# Designing a nanobody against a bacterial DNA-binding protein

A methionine stands out at this site, its flexible, oily side chain sharing a helix with two glutamates. It belongs to the target, a bacterial DNA-binding protein, and the binder is a 125-residue nanobody. All structures and outcomes here come from computation, not measurement.

Target sequence: MVDKLIKRKEAAEMLGISLDTLDHARMEGLITYVQYVENGCVYFTEVGLQEYIARSTHRARPKDNNPTFRKKRTARSEIRHR

Starting nanobody: QVQLVESGGGVVQPGRSLRLSCAASGSTSNIKAMGWYRQAPGKQRELVASIFILFDSTNYADSVKGRFTISRDNSKNTMYLQMNSLKPEDTAVYYCYAFAVDRDYYGRDVMENYWGQGTQVTVSS

Computed backbone of the complex, before any changes:
Amino acid sequence: MVDKLIKRKEAAEMLGISLDTLDHARMEGLITYVQYVENGCVYFTEVGLQEYIARSTHRARPKDNNPTFRKKRTARSEIRHR
Amino acid sequence: QVQLVESGGGVVQPGRSLRLSCAASGSTSNIKAMGWYRQAPGKQRELVASIFILFDSTNYADSVKGRFTISRDNSKNTMYLQMNSLKPEDTAVYYCYAFAVDRDYYGRDVMENYWGQGTQVTVSS
């Protein structure tokens, strides 16, 4: 069955999150998207949005929600945050 | 913050119907999606049905499409799952959930999930 395509701004509104948060989720592979043309508009599906919610529901929130404070080998990102 | 109370579970014969209810209370204005998960003994919790509050958009697991219907009343704080043509494989604990988005001190999105206590549905001769 073909899912309705949802524009980027509408998808963010449906989830109640910022466009930046949505873009981050897309770039990290946390949310399914559709893009017909390289560097073109990005679309989402309702199923994809629900799968994203399920990921958040299944996983406990990270102990550290701020990536710049994670105790990993990421010295450069700490330096760049003011 | 948000409390979810399920009701309507029980024991029924195959082919019968049940209607589950989930009442939400507390800070409900931040809820963006609600829905139902179920977990059968020895199995992982699976999504059954969901609804996005802003657009009243619904999704269903393939195994329940055409038999189950998720809905909300106009108050937007109570959600229902109408379960028709019940089968033994629908036997599970059904959990209401809510997905909410708030903001932290720095203005960043904080996604929060709330779960009900679960209600048992048993479909058996």
């Amino acid at each position: 069955m073909v899912d309705k395509l949802i524009k980027r701004k509408e998808a963010a509104e449906m989830l109640g999150i910022s466009l930046d948060t949505l873009d981050h989720a897309r770039m990290e592979g946390l949310i399914t998207y559709v893009q017909y043309v390289e560097n073109g508009c990005v679309y989402f599906t309702e199923v994809g949005l629900q799968e994203y919610i399920a990921r958040s529901t299944h996983r406990a929130r990270p102990k550290d929600n701020n990536p710049t404070f994670r105790k990993k080998r990421t010295a450069r990102s700490e330096i760049r945050h003011r | 913050q948000v409390q979810l109370v399920e009701s309507g579970g029980g024991v029924v014969q195959p082919g019968r119907s049940l209607r589950l209810s989930c009442a939400a209370s507390g800070s409900t204005s931040n809820i963006k999606a609600m829905g139902w998960y179920r977990q059968a003994p020895g199995k992982q919790r699976e999504l059954v049905a969901s609804i996005f509050i802003l657009f009243d958009s619904t999704n269903y697991a393939d195994s329940v499409k055409g038999r189950f219907t998720i809905s909300r009343d106009n108050s937007k704080n109570t959600m229902y799952l109408q379960m028709n043509s019940l089968k033994p494989e629908d036997t599970a604990v059904y959990y209401c959930y809510a997905f909410a988005v708030d903001r932290d001190y720095y203005g960043r999105d904080v996604m929060e999930n709330y779960w009900g206590q679960g209600t048992q549905v048993t479909v058996s001769s």

Numbering runs sequentially along each chain, without an antibody scheme. Each trial makes replacements in the incumbent, the best nanobody so far, and is compared with it. Replacements are always in the binder, and CDR1 to CDR3 are its variable loops.

## Trial 1

What does F55Y do in CDR2?

Prediction: The calculation favors it, and it enters the incumbent. Both rings rest against target E10 and M14, although the pose shifts. The added hydroxyl may suit the acidic neighbor, but the contacts alone do not explain the gain.

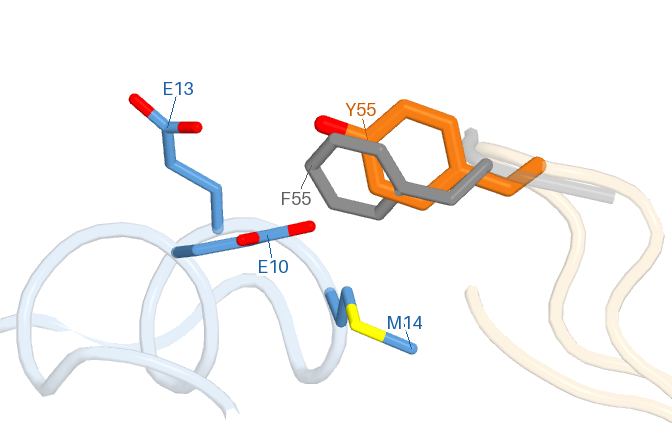
F55Y beside target E10, E13 and M14, with the old side chain gray, the new one orange and target residues blue. These views use one predicted model apiece and draw its polar contacts as dashes; the text counts only contacts that most of the models share.

## Trial 2

How does M111P fare in CDR3?

Prediction: It scores about level with the incumbent and is not kept. Proline, like methionine, lies against target Y52. The pose moves, with small gains and losses elsewhere that may cancel.

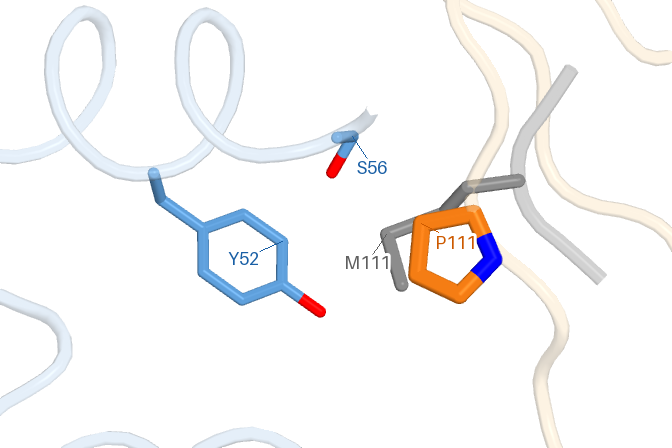
M111P with target Y52 and S56.

## Trial 3

What follows from V110A in CDR3?

Prediction: The modelled interaction is essentially unchanged, so valine stays. Neither side chain touches the target consistently, which probably explains the indifference.

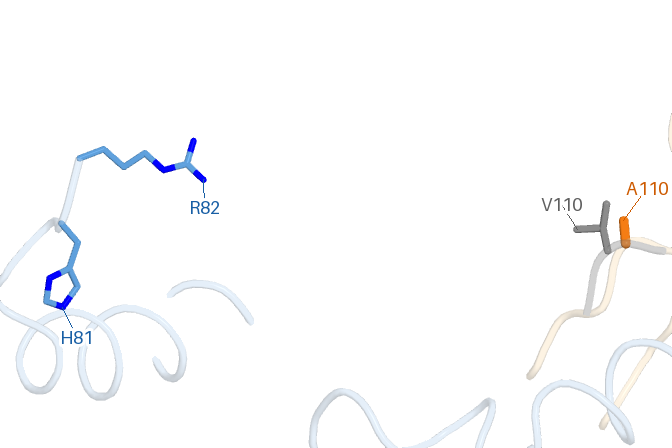
V110A with target H81 and R82.

## Trial 4

What happens with A33F in CDR1?

Prediction: The modelled interaction gets much stronger, and this becomes the incumbent. Alanine only grazes target I53, whereas phenylalanine covers both I53 and Q50. The pose shifts: binder N59 gains a hydrogen bond to target E46, and binder Y97 loses one to Q50. The ring plausibly fills space that alanine leaves empty.

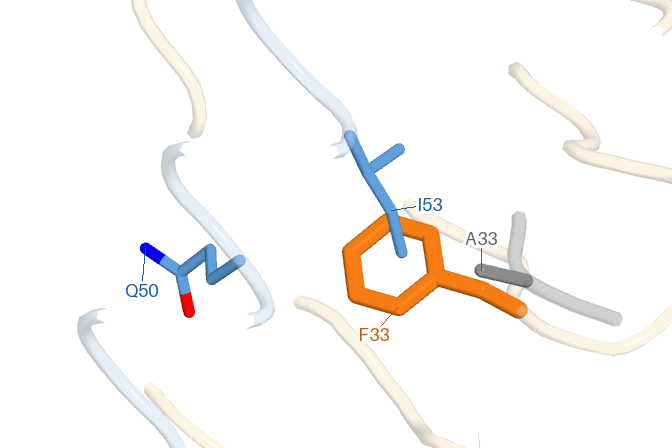
A33F with target Q50 and I53.

## Trial 5

How is F52I received in CDR2?

Prediction: It is strongly disfavored by the calculation and dropped. Phenylalanine nestles among target M14, L49 and I53, while the isoleucine variant cannot be placed reliably. A shorter, branched side chain may be unable to span that hydrophobic patch.

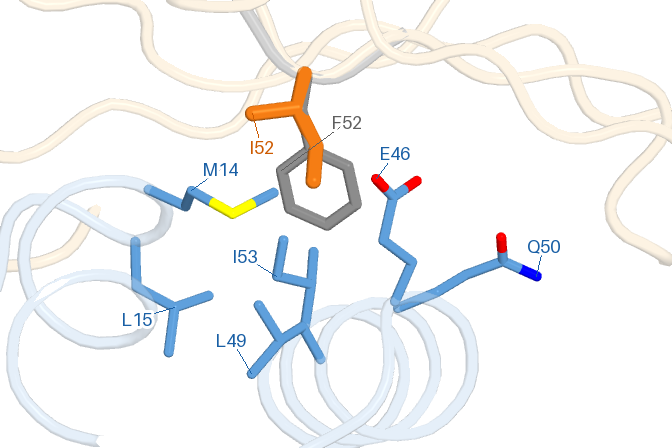
F52I overlaid on the incumbent's pose, with target M14, L49 and I53.

## Trial 6

What comes of F52E+N113V, in CDR2 and CDR3?

Prediction: The pair scores far below the incumbent and is discarded. No dependable pose emerges. Glutamate brings a charge where the ring meets hydrophobic residues, and valine lacks the amide with which asparagine hydrogen-bonds to target S56. Either could contribute.

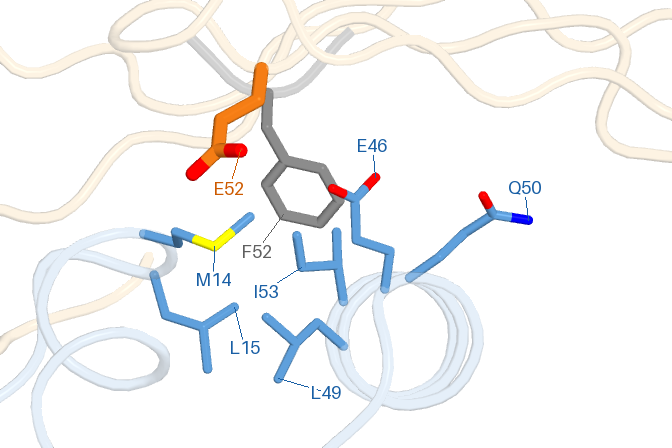
F52E overlaid on the incumbent's pose, with target M14, L49 and I53.

## Trial 7

What is the effect of Y55H in CDR2?

Prediction: The calculation has no clear preference, and tyrosine remains. In the incumbent, tyrosine now hydrogen-bonds to target E10. Histidine keeps that bond and the contact with target M14 in a shifted pose. Since tyrosine outscores phenylalanine, a ring with a hydrogen-bond donor seems to suit this spot.

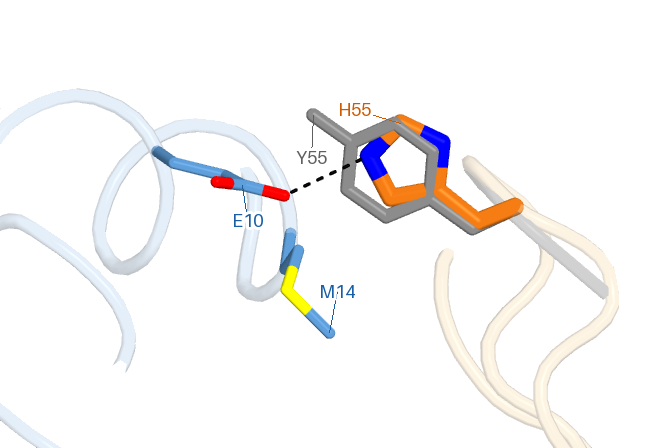
Y55H with target E10 and M14.

## Trial 8

Where does D109G, in CDR3, lead?

Prediction: It is computed to be highly unfavorable, so aspartate stays. Aspartate leans on target I17 and hydrogen-bonds to T21 and to both the backbone and side chain of S18. Glycine holds none of these contacts, and the pose moves. The carboxylate likely anchors the loop by accepting several bonds at once.

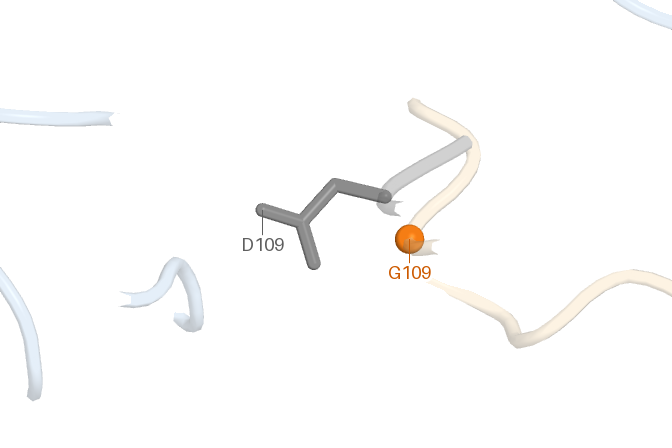
D109G, with no target residue near enough to draw.

## Trial 9

How does S50A+F52Y perform in CDR2?

Prediction: The modelled interaction gets much weaker, and neither replacement is kept. Alanine loses serine's hydrogen bond to target Q50. Tyrosine retains target M14 and I53 but trades L49 for E46 as the pose shifts. Its hydroxyl may fit the hydrophobic patch poorly, though the two effects cannot be separated.

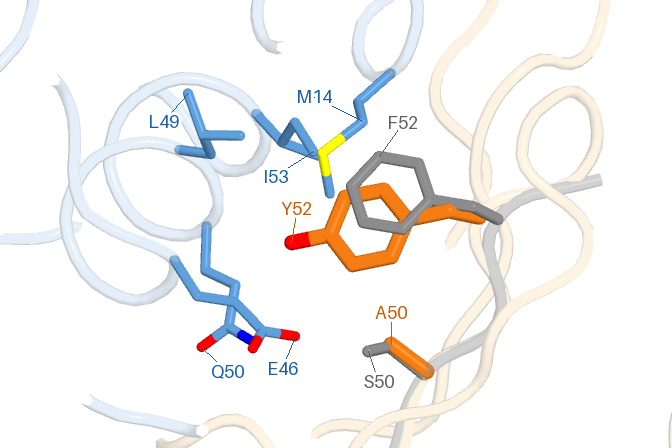
S50A+F52Y with target M14, E46, L49, Q50 and I53.

## Trial 10

What does Y97M+F99W bring to CDR3?

Prediction: The pair is expected to help, and both join the incumbent. Methionine keeps tyrosine's contact with target I53 but gives up T57. Phenylalanine at 99 touches only I53, whereas tryptophan also reaches target Y52 and H58 and hydrogen-bonds to the L15 backbone. Its broad ring and NH donor offer a plausible explanation, but neither replacement is tested alone.

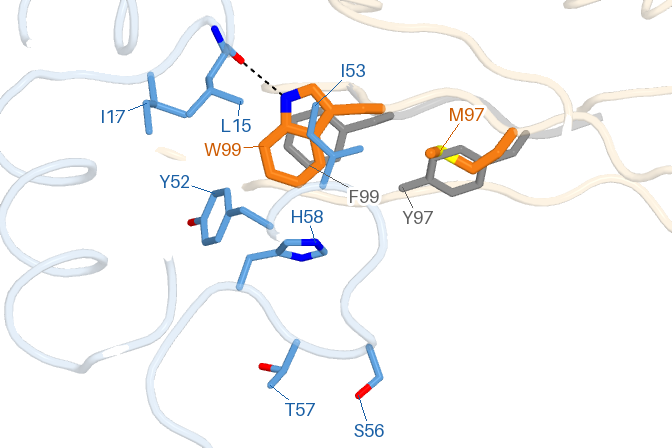
Y97M+F99W with target L15, Y52, I53, T57 and H58.

## Trial 11

How does R103K compare in CDR3?

Prediction: It is computed to be roughly neutral and is left out. Arginine merely brushes target G16, and lysine finds no lasting partner. The charge is conserved, and little contact is at stake.

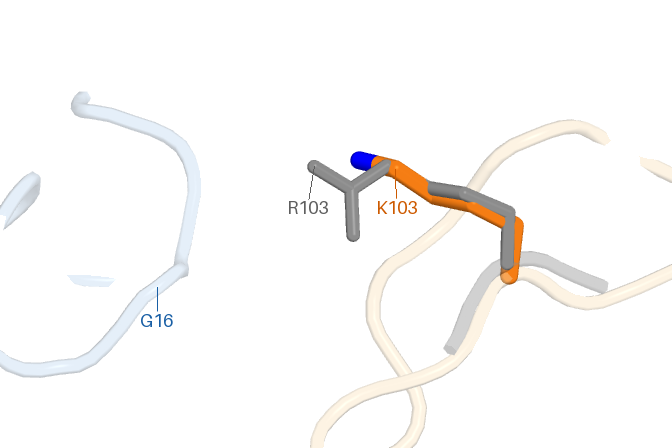
R103K with target G16.

## Trial 12

What results from T28I+S57R, in CDR1 and CDR2?

Prediction: It scores much like the incumbent, which stands. Neither residue at 28 engages the target steadily. Serine at 57 hardly reaches target E46, while arginine forms salt bridges with E10 and E46 and touches M14. However, arginine also approaches the positive target K4, and binder L54 loses M14, possibly offsetting the gains.

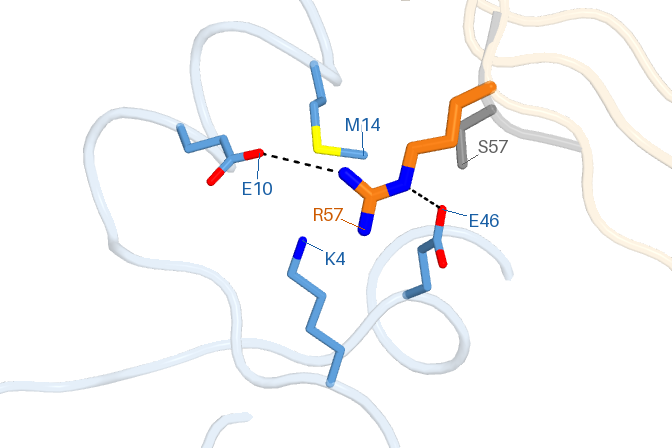
S57R with target K4, E10, M14 and E46.

## Trial 13

What does the calculation make of K32Y in CDR1?

Prediction: It is expected to hurt badly, and lysine is retained. Lysine lies along target L15 and G16, but the tyrosine variant yields no trustworthy pose. A rigid ring may not fit where a slender, flexible chain does.

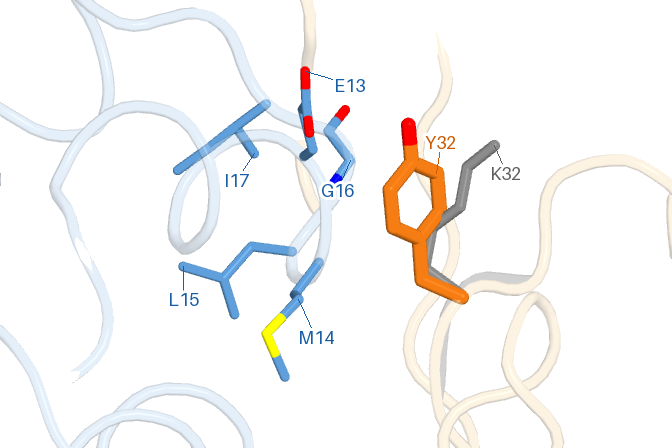
K32Y overlaid on the incumbent's pose, with target L15 and G16.

## Trial 14

How does F52I fare in the present incumbent?

Prediction: It scores below the incumbent and is again set aside. This time there is a pose to inspect: isoleucine keeps target M14 but loses L49 and I53. That supports the idea that phenylalanine bridges the two target helices.

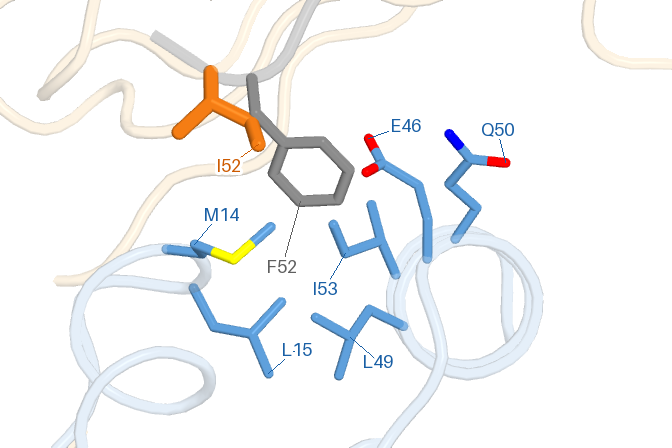
F52I with target M14, L49 and I53.

## Trial 15

What changes with V101A in CDR3?

Prediction: The modelled interaction gets weaker, so valine stays. Valine sits against target G16 and I17, and alanine holds neither. The pose shifts, and binder D109 loses its hydrogen bonds to target S18. Valine may therefore both cover this loop and help position the aspartate.

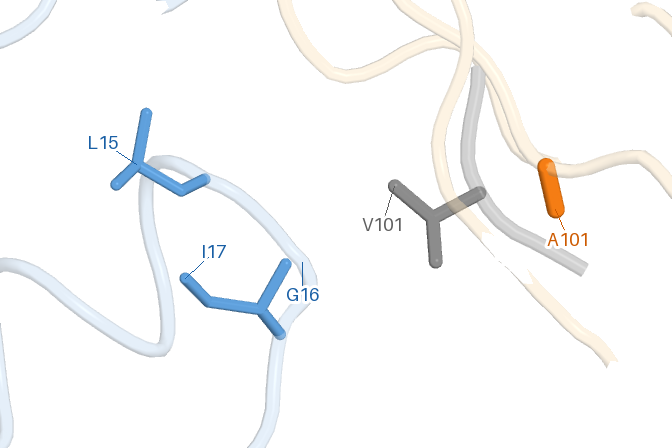
V101A with target L15, G16 and I17.

## Trial 16

What is the outcome of F33Q in CDR1?

Prediction: The calculation disfavors it, and phenylalanine remains. Glutamine still touches target I53 and hydrogen-bonds to Q50, as binder Y37 and S50 now also do. Meanwhile, binder M97 loses I53, and binder N59 loses its bond to target E46. Considering alanine too, broad nonpolar coverage appears more valuable here than extra hydrogen bonds.

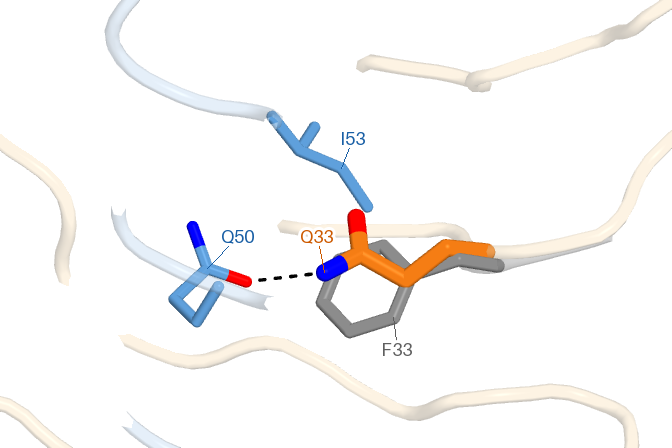
F33Q with target Q50 and I53.

## Trial 17

What does L54P do in CDR2?

Prediction: It is computed to be very unfavorable and is not adopted. Leucine contacts target E13 and M14, proline only M14. The pose shifts, with binder K32 losing target G16 and binder F33 and L47 losing Q50. Proline's constrained backbone may reshape the loop, spreading the disturbance.

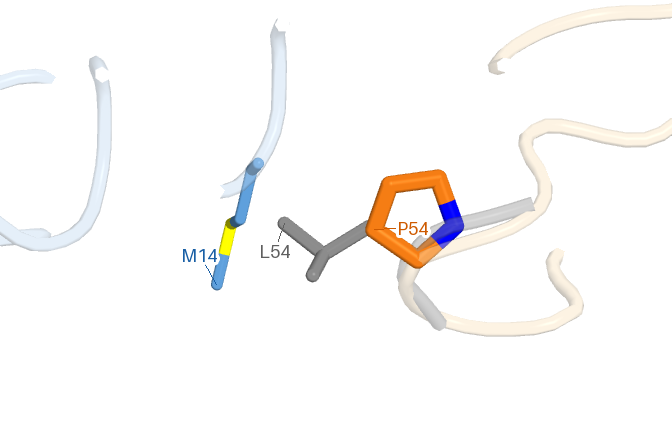
L54P with target M14.

## The resulting design

The best design carries A33F+F55Y+Y97M+F99W. It scores far above the starting nanobody, and its interface is predicted with confidence.

Its sequence: QVQLVESGGGVVQPGRSLRLSCAASGSTSNIKFMGWYRQAPGKQRELVASIFILYDSTNYADSVKGRFTISRDNSKNTMYLQMNSLKPEDTAVYYCMAWAVDRDYYGRDVMENYWGQGTQVTVSS

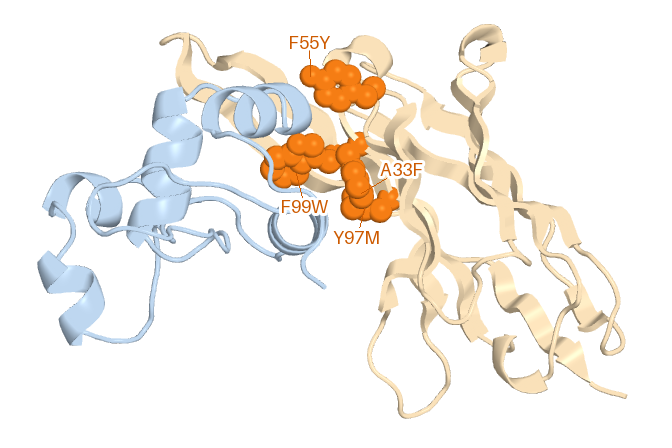
The whole complex, with the target pale blue, the binder pale orange and side chains that differ from the start as orange spheres.

## What this target wants

The predictions favor aromatic coverage of the target's hydrophobic helical surface. Binder F52 spans target M14, L49 and I53, and binder F33 covers Q50 and I53. Binder W99, favored together with M97, extends that coverage to target Y52 and H58 and bonds to the L15 backbone.

Around this core, the calculations prefer a hydrogen-bond acceptor, binder D109, facing target S18 and T21, with the nonpolar binder V101 against G16 and I17. They also favor the flexible binder K32 along target L15 and G16, leucine at binder 54 against E13 and M14, and tyrosine or histidine at binder 55 near E10.

The predictions argue against giving up phenylalanine at binder 33 or 52, trimming 101 or 109, or placing tyrosine at 32 or proline at 54. The replacements tried at binder 103, 110 and 111 make little computed difference, and new salt bridges or hydrogen bonds do not by themselves ensure stronger predicted binding.